Scientist: How can a small helical protein grip a site that mixes exposed aromatic rings, loop backbone and charged side chains, when each polar group it buries must give up water? The target is Endonuclease V from Burkholderiales.

Its sequence: MILITDVCYSGDSACAAGVIFESWESNVVIERLTAKVDGLTSYIPGKFYLRELPCILELLKHVEYPLECIVVDGYVTLGADERPGLGMRLWQHLDGKVPVIGVAKTKFLGTPEDAEILRGDSSKPLFVTAAGIDLESAKNNIIKMSGKFRIPDLIKAADRLSRDPADL

The starting minibinder: DEEEMIEILVELIETVLELYSKGRFSGGLSRSEVIQTLFQALEAIVSKDYIEAYDILMELIMLYDRFRDDDDEQ

Predicted complex (target, then binder):
């Protein structure tokens, strides 16, 4: 099973959302999950992962499938120096047992060109980073996801679910 | 090069200010928290901690991009 995660914030609370599906090419959602997280910690500039990682971990408590991969919004590694991003923090917290792919919409300074992918007719790339899976495999998995635009359909679905969980 | 890094940071500051005027920051950040964060980035620049300043400013920009509805309409 593959899990796509996204988190939407409102005040000092968050809704973590998960979309579970079987194969990278599929547009069929097996399960939709949400978890509300209250009492977010104070924001520390440059360390936003301190807010988001607990939200994703709370969501993971509800996952009853063996996961082969988790997709996060953002970076696993930041820049050319491979500084840890949200995805690396998640991968390490899970003891490296589940591969993590990060899909980011905005280029971080020093991100290698081989992190870039193009989808649909868009000339604007996505930026793929990974831990526990080789980068070319991670890129190919994101490229082949269902959808005809820059952002894969099920990544959009996770975003929508995080914003409007009552629309299950 | 220091001069090039400062030029990049100025562009990021301008971007953060534009996004602030639109009122579209995420992550549970209040408007005062965004401004306080911007001051921390400026303090880092004064101390010549340019990588820290970049990381702070870039984090704010990426938080804005996560809320945008324009997912590249092609």
């Amino acid at each position: 099973m593959i899990l796509i995660t996204d988190v939407c914030y409102s005040g000092d609370s968050a809704c973590a959302a998960g979309v579970i599906f079987e194969s990278w090419e599929s547009n069929v959602v097996i399960e939709r999950l949400t978890a509300k997280v209250d009492g977010l910690t104070s924001y520390i500039p440059g360390k936003f992962y301190l807010r988001e990682l607990p939200c994703i971990l709370e969501l993971l408590k509800h996952v009853e499938y063996p996961l082969e991969c988790i997709v996060v919004d953002g970076y696993v590694t930041l820049g050319a120096d491979e500084r840890p991003g949200l995805g690396m923090r998640l991968w390490q917290h899970l003891d490296g047992k589940v591969p993590v792919i990060g899909v980011a919409k905005t280029k971080f300074l020093g991100t290698p060109e081989d992190a870039e992918i193009l989808r649909g007719d868009s000339s604007k790339p996505l930026f793929v980073t990974a831990a526990g899976i080789d980068l070319e495999s991670a890129k190919n998995n994101i490229i082949k996801m269902s959808g005809k635009f820059r952002i894969p359909d099920l990544i959009k679905a996770a975003d929508r679910l995080s914003r409007d969980p009552a629309d299950l | 090069d220091e001069e090039e890094m400062i030029e990049i940071l100025v562009e990021l500051i301008e971007t953060v200010l534009e996004l602030y005027s639109k009122g579209r920051f995420s992550g549970g950040l209040s408007r005062s928290e965004v401004i306080q964060t911007l001051f921390q980035a400026l303090e880092a620049i004064v101390s010549k901690d340019y990588i820290e300043a970049y990381d702070i400013l870039m984090e704010l920009i990426m938080l804005y991009d996560r809320f945008r509805d324009d997912d590249d309409e092609q």

Colleague: By matching greasy surfaces and giving buried polar groups new partners. Every structure here is a model of the complex, so every binding outcome is a prediction rather than a measurement.

Scientist: The first step mutates the binder's third helix: Glu59→Trp, Met62→Ile and Leu63→Met. Glu59 hydrogen-bonds to the target's Tyr43 and the backbone of Gly46, Lys47 and Phe48. Met62 lies against target Tyr75, Thr106 and Phe108, and Leu63 against Phe48.

Colleague: The predicted effect is strongly negative, and no reliable complex emerges. Tryptophan probably cannot replace a carboxylate that accepts hydrogen bonds from a loop, though all three mutations may contribute.

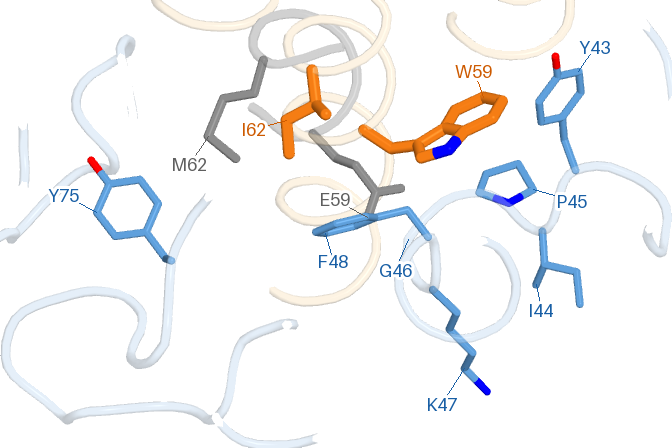
Glu59→Trp and Met62→Ile near target Tyr43, Phe48 and Tyr75, with old side chains gray, new ones orange and target residues blue. Only one of the repeated predictions is pictured each time, with dashes for its possible hydrogen bonds; the discussion ignores those that don't recur across predictions.

Scientist: Back on the starting design, what about Glu59→Leu and Leu63→Ile, at two of those positions?

Colleague: That binder is far less likely to bind, by the model, and has no dependable placement. Leucine is nearer glutamate's size but cannot hydrogen-bond through its side chain, so bulk alone seems an incomplete explanation.

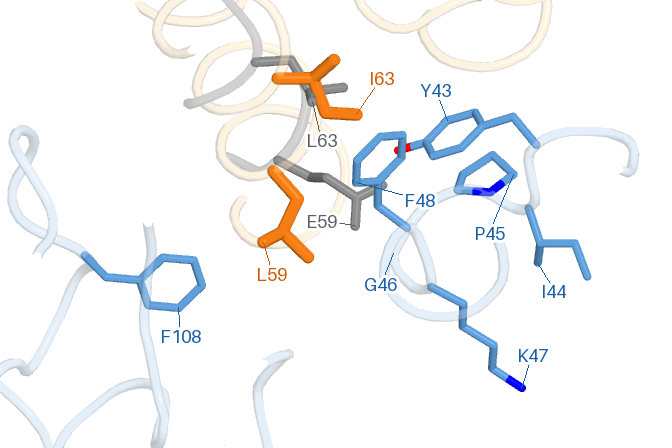
Glu59→Leu and Leu63→Ile beside target residues Tyr43 through Phe48.

Scientist: Next come Gly28→Ile and Gln36→His. Gly28, in a loop, bonds through its backbone to target Arg51; Gln36, in the second helix, has no lasting contact.

Colleague: The predicted effect is positive, making this the best design so far, and both mutations stay. Ile28 keeps the backbone bond, and His36 rests on target Pro45. Binder Gly27 trades Arg51 for backbone bonds with target Ser10 and Gly11, while binder Arg66 reaches the Val7 backbone. A better-seated loop or the ring against proline could be responsible.

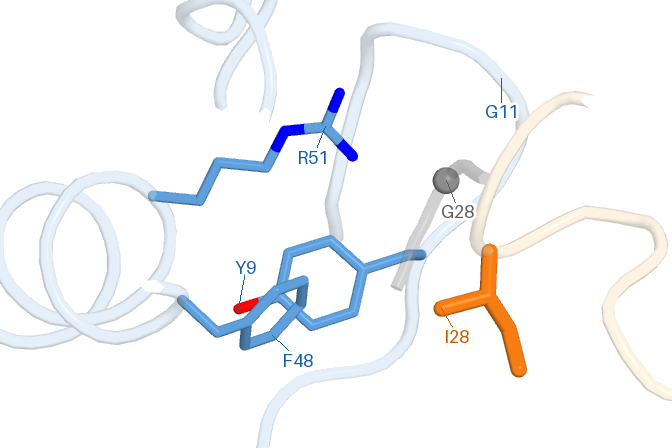
Gly28→Ile with target Tyr9, Gly11, Phe48 and Arg51.

Scientist: On that design, take Thr15→Glu and Met62→Phe. Thr15, in the first helix, has no steady target partner; Met62 covers target Tyr75, Thr106 and Phe108.

Colleague: Binding becomes much less likely in the model. Glu15 makes no lasting contact and Phe62 keeps methionine's partners, but binder Gly27, His36 and Met58 lose contacts. Perhaps the rigid ring displaces its neighbors where flexible methionine adapts.

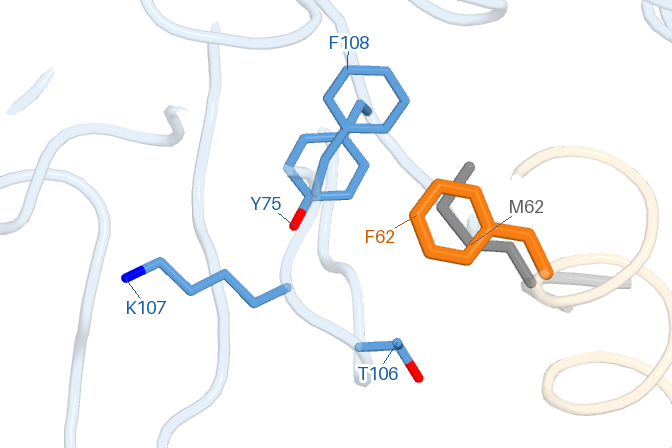
Met62→Phe among target Tyr75, Thr106, Lys107 and Phe108.

Scientist: And Met58→Phe with Leu63→Phe? Met58 touches target Thr106 and Phe108, and Leu63 touches Phe48.

Colleague: The predicted effect is large and negative. Both rings keep those partners, and Phe58 adds target Lys107, yet binder Ile28, His36 and Met62 lose their holds on Arg51, Pro45 and Tyr75. The extra bulk may prop the surfaces apart.

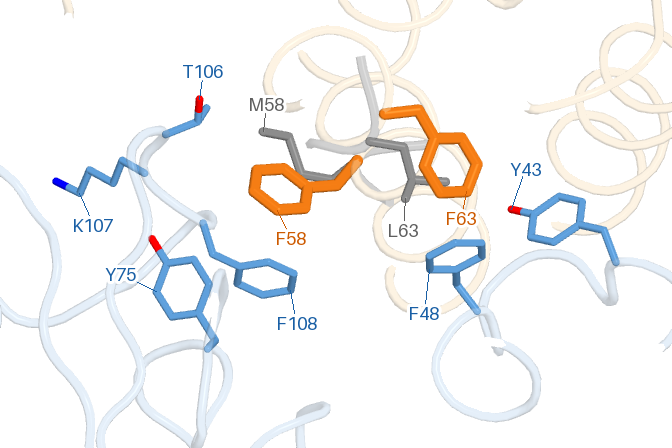
Met58→Phe and Leu63→Phe near target Phe48, Thr106 and Phe108.

Scientist: This step combines Leu29→Arg, Phe67→Leu and Glu73→Pro. Leu29 leans on target Tyr43. Phe67 meets Tyr9 and bonds through its backbone to Arg163, while Glu73, in the binder's tail, pairs with Arg150.

Colleague: By the model, it is far less likely to bind, with no trustworthy arrangement. Charging a greasy contact, removing a ring and giving up a salt bridge could each hurt.

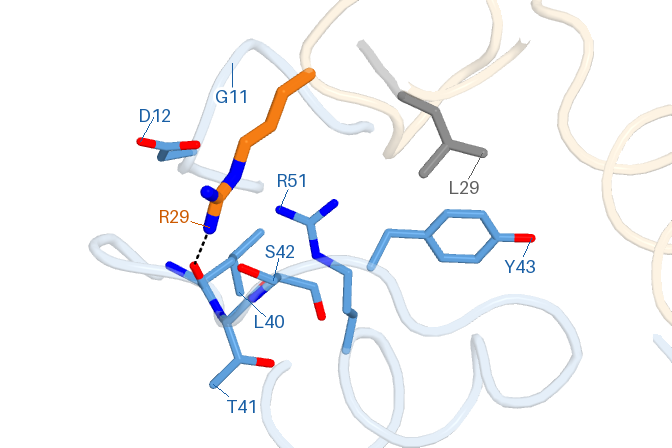
Leu29→Arg near target Gly11, Tyr43 and Arg51.

Scientist: What of Gln40→Arg and Arg66→Glu? Gln40 sits on target Pro45, and Arg66 forms salt bridges with target Asp6, Glu52 and Asp73.

Colleague: Here the predicted effect is negative. Arg40 only grazes Pro45, and Glu66 puts negative charge beside target Glu52 and Asp73. Exchanging attraction for repulsion is the likeliest cause.

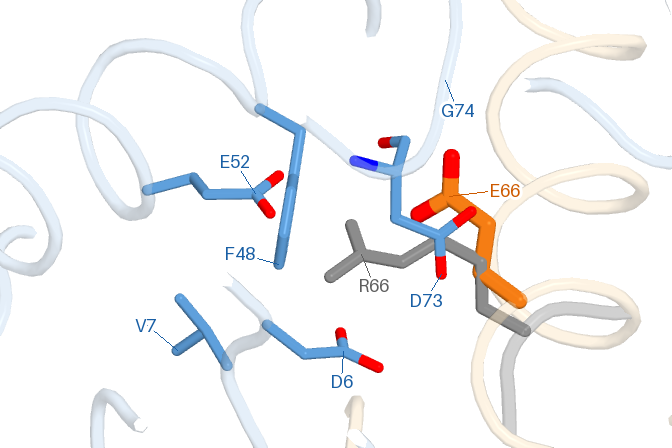
Arg66→Glu facing target Asp6, Glu52 and Asp73.

Scientist: Consider Leu63→Gln and Asp72→Ile. Leu63 lies on target Phe48, and Asp72, in the tail, pairs with target Lys156.

Colleague: The model makes this one much less likely to bind. Gln63 still meets Phe48, but Ile72 has no steady partner. Binder Glu33 and Asp55 gain contacts as Ile28 and Leu60 lose them. Both the lost salt bridge and a polar amide against an aromatic ring are plausible costs.

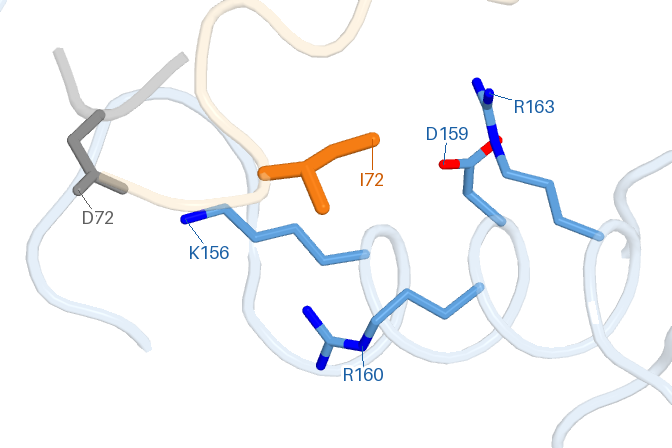
Asp72→Ile near target Lys156 and Arg163, with the old binder overlaid on the new pose.

Scientist: Now Leu29→Glu, Ile51→Val and Arg66→Asn. These binder residues contact the target's Tyr43, Arg83 and acidic cluster, respectively.

Colleague: The predicted effect is sharply negative. The binder shifts: Glu29 lies against target Gly11, Val51 hardly reaches Arg83, and Asn66 merely brushes Lys105 and Thr106. Binder Asp65 gains a salt bridge to Arg163, but Gly27 loses its bonds to Ser10 and Gly11. Short, neutral asparagine probably cannot anchor the helix in the acidic cluster.

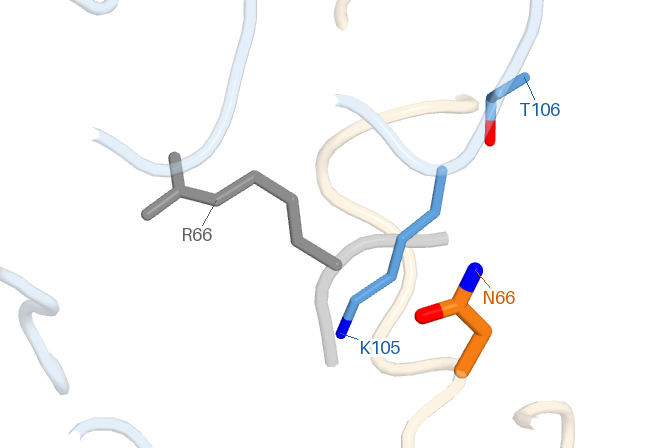
Arg66→Asn beside target Lys105 and Thr106, with the old binder overlaid on the new pose.

Scientist: How about Met58→Arg, Glu59→Asn and Asp65→Thr? Met58 covers target Thr106 and Phe108, Glu59 holds the Gly46 loop, and Asp65 hydrogen-bonds to Thr106.

Colleague: It is far less likely to bind, by the model, which finds no convincing complex. Asparagine is polar but may lack glutamate's reach and charge, though the other mutations could also be to blame.

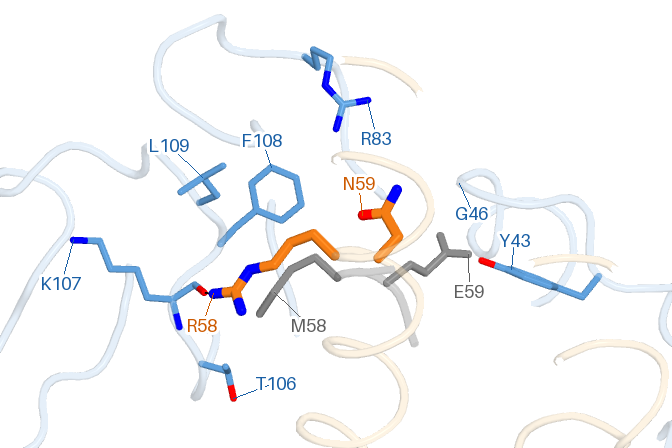
Glu59→Asn and Met58→Arg near target Tyr43, Gly46, Thr106 and Phe108.

Scientist: The next step is Ile51→Asp, Asp55→Phe and Ile61→Val, all in the third helix. Ile51 rests against target Arg83, Asp55 forms a salt bridge with it, and Ile61 has no regular target contact.

Colleague: This binder is more likely to bind, by the model, and becomes the best design so far, with all three carried forward. Phe55 nestles among target Gly46, Leu78, Arg83 and Phe108. Binder Glu52 takes over the Arg83 salt bridge, and Glu33 bonds to the Tyr43 backbone. Val61 makes no steady contact, and Asp51 sits near the like-charged target Glu82, so the ring filling a partly greasy patch seems the best explanation, although it is not isolated.

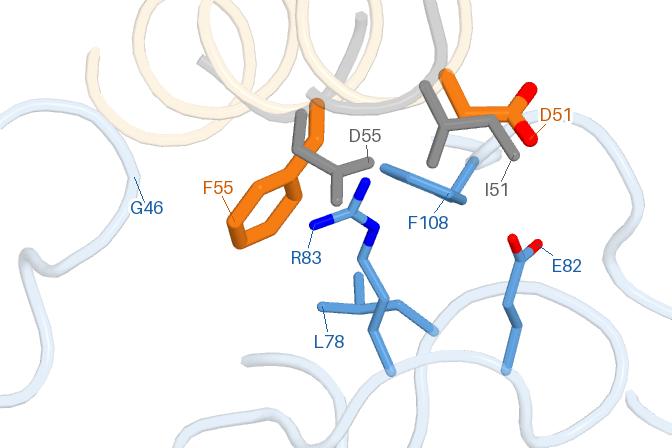
Asp55→Phe and Ile51→Asp with target Gly46, Leu78, Glu82, Arg83 and Phe108.

Scientist: From there, what do Ser21→Glu, Leu63→Ile and Arg68→Asp do? Ser21 has no steady target partner, Leu63 meets target Phe48, and Arg68 lies near the similarly positive target Lys124.

Colleague: Their predicted effect is negative. Glu21 finds no partner, Asp68 skims target Arg163, and Ile63 touches both Tyr43 and Phe48. However, binder Glu33 loses its salt bridge, Phe55 loses Leu78, and Met62 loses Thr106. Isoleucine's branching near the backbone may disturb the fit.

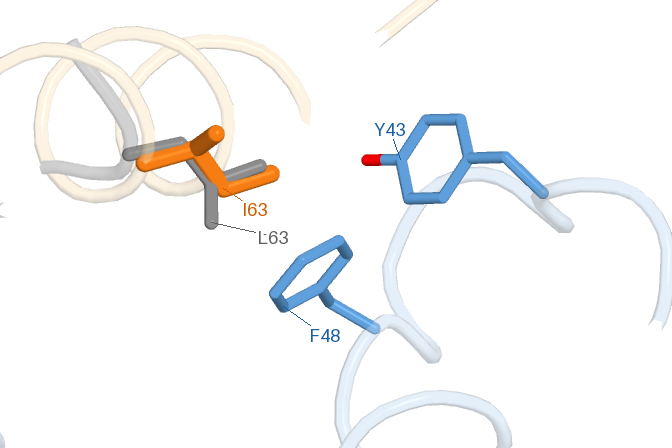
Leu63→Ile against target Tyr43 and Phe48.

Scientist: Then Glu33→Ile, Glu59→Leu and Leu63→Val? Glu33 holds target Tyr43 and pairs with Arg51, Glu59 bonds to the neighboring loop backbone, and Leu63 covers Phe48.

Colleague: The predicted effect is heavily negative, leaving no credible pose. Every variant replacing Glu59 has lost its placement, whereas variants changing Leu63 while keeping Glu59 still dock. That points to the glutamate, though it never changes alone.

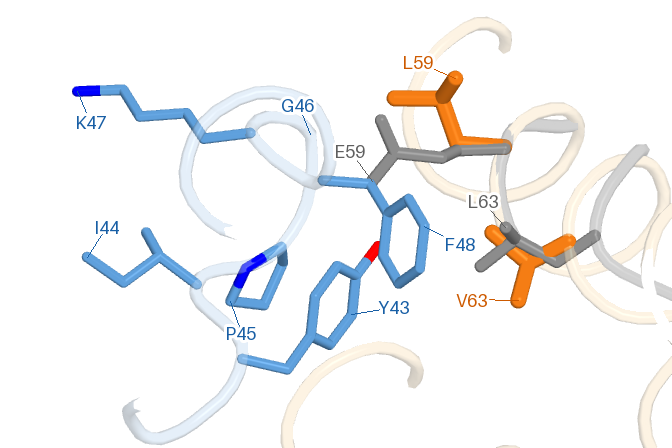
Glu59→Leu and Leu63→Val by target Tyr43 through Phe48, with the variant overlaid on the earlier design's pose.

Scientist: Suppose we take Phe55→Leu, Leu60→Asn and Asp71→Asn. Phe55 fills the patch by target Leu78, Leu60 touches Tyr43, and Asp71 only brushes Arg150.

Colleague: The predicted effect is about neutral, so the best design so far stands. Leu55 keeps target Gly46, Arg83 and Phe108 but misses Leu78. Asn60 hydrogen-bonds to Tyr43, and Asn71 has no lasting partner. Binder Ile28 and Asp72 lose polar contacts. Position 55 may simply need a hydrophobic group, or gains and losses may cancel.

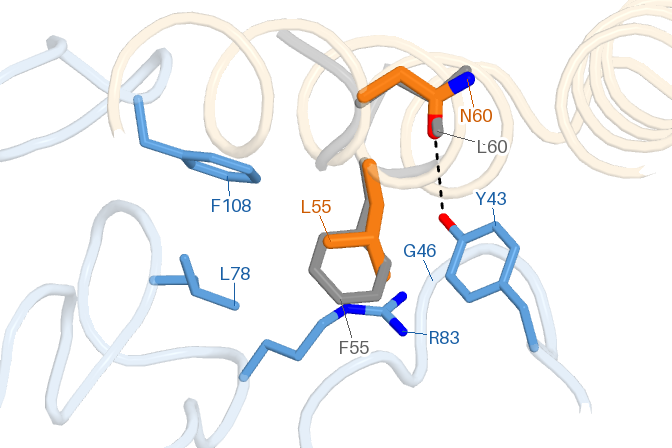
Phe55→Leu and Leu60→Asn near target Tyr43, Leu78, Arg83 and Phe108.

Scientist: What about Tyr54→Met and Arg66→Val? Tyr54 lies on target Phe108 and Leu109 and bonds to the Leu109 backbone; Arg66 pairs with the acidic cluster.

Colleague: The result is much less likely to bind, by the model. Met54 retains only its packing against Leu109, and Val66 scarcely reaches target Asp73 and Arg163. Like glutamate and asparagine, valine offers those acids no positive charge, and losing tyrosine's ring and hydroxyl probably adds to the cost.

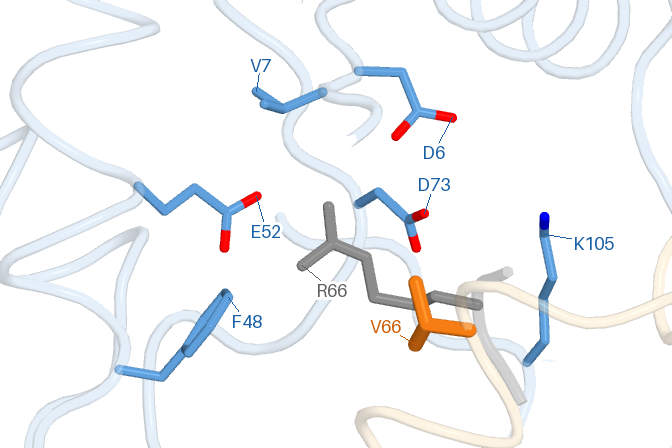
Arg66→Val near target Asp6, Glu52 and Asp73.

Scientist: Which design is best overall?

Colleague: The one carrying Gly28→Ile, Gln36→His, Ile51→Asp, Asp55→Phe and Ile61→Val. By the model, it is far more likely to bind than the start, with a confidently predicted interface.

Its sequence: DEEEMIEILVELIETVLELYSKGRFSGILSRSEVIHTLFQALEAIVSKDYDEAYFILMELVMLYDRFRDDDDEQ

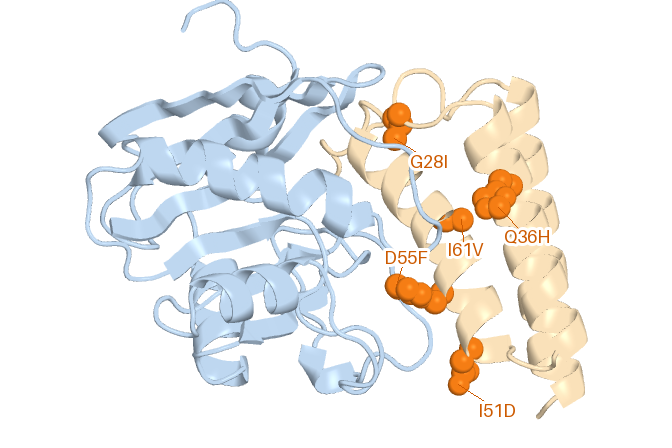
The whole final complex, with the target pale blue, the binder pale orange and side chains differing from the start as orange spheres.

Scientist: So what does this target want from a binder?

Colleague: The predictions favor two charged anchors on the third helix: Glu59 for the target's Tyr43 and the backbone of Gly46 to Phe48, and Arg66 for its Asp6, Glu52 and Asp73. Around them, they favor flexible methionines at binder positions 58 and 62, leucine at 63, tyrosine at 54, and a hydrophobic side chain at 55. Binder Leu29, Glu33 and His36 support the hold on target Tyr43, Arg51 and Pro45.

Because mutations come in groups, these individual preferences are inferences. The predictions argue against replacing either anchor, crowding positions 58, 62 or 63 with rings, charging position 29, or making 63 polar or branched near the backbone.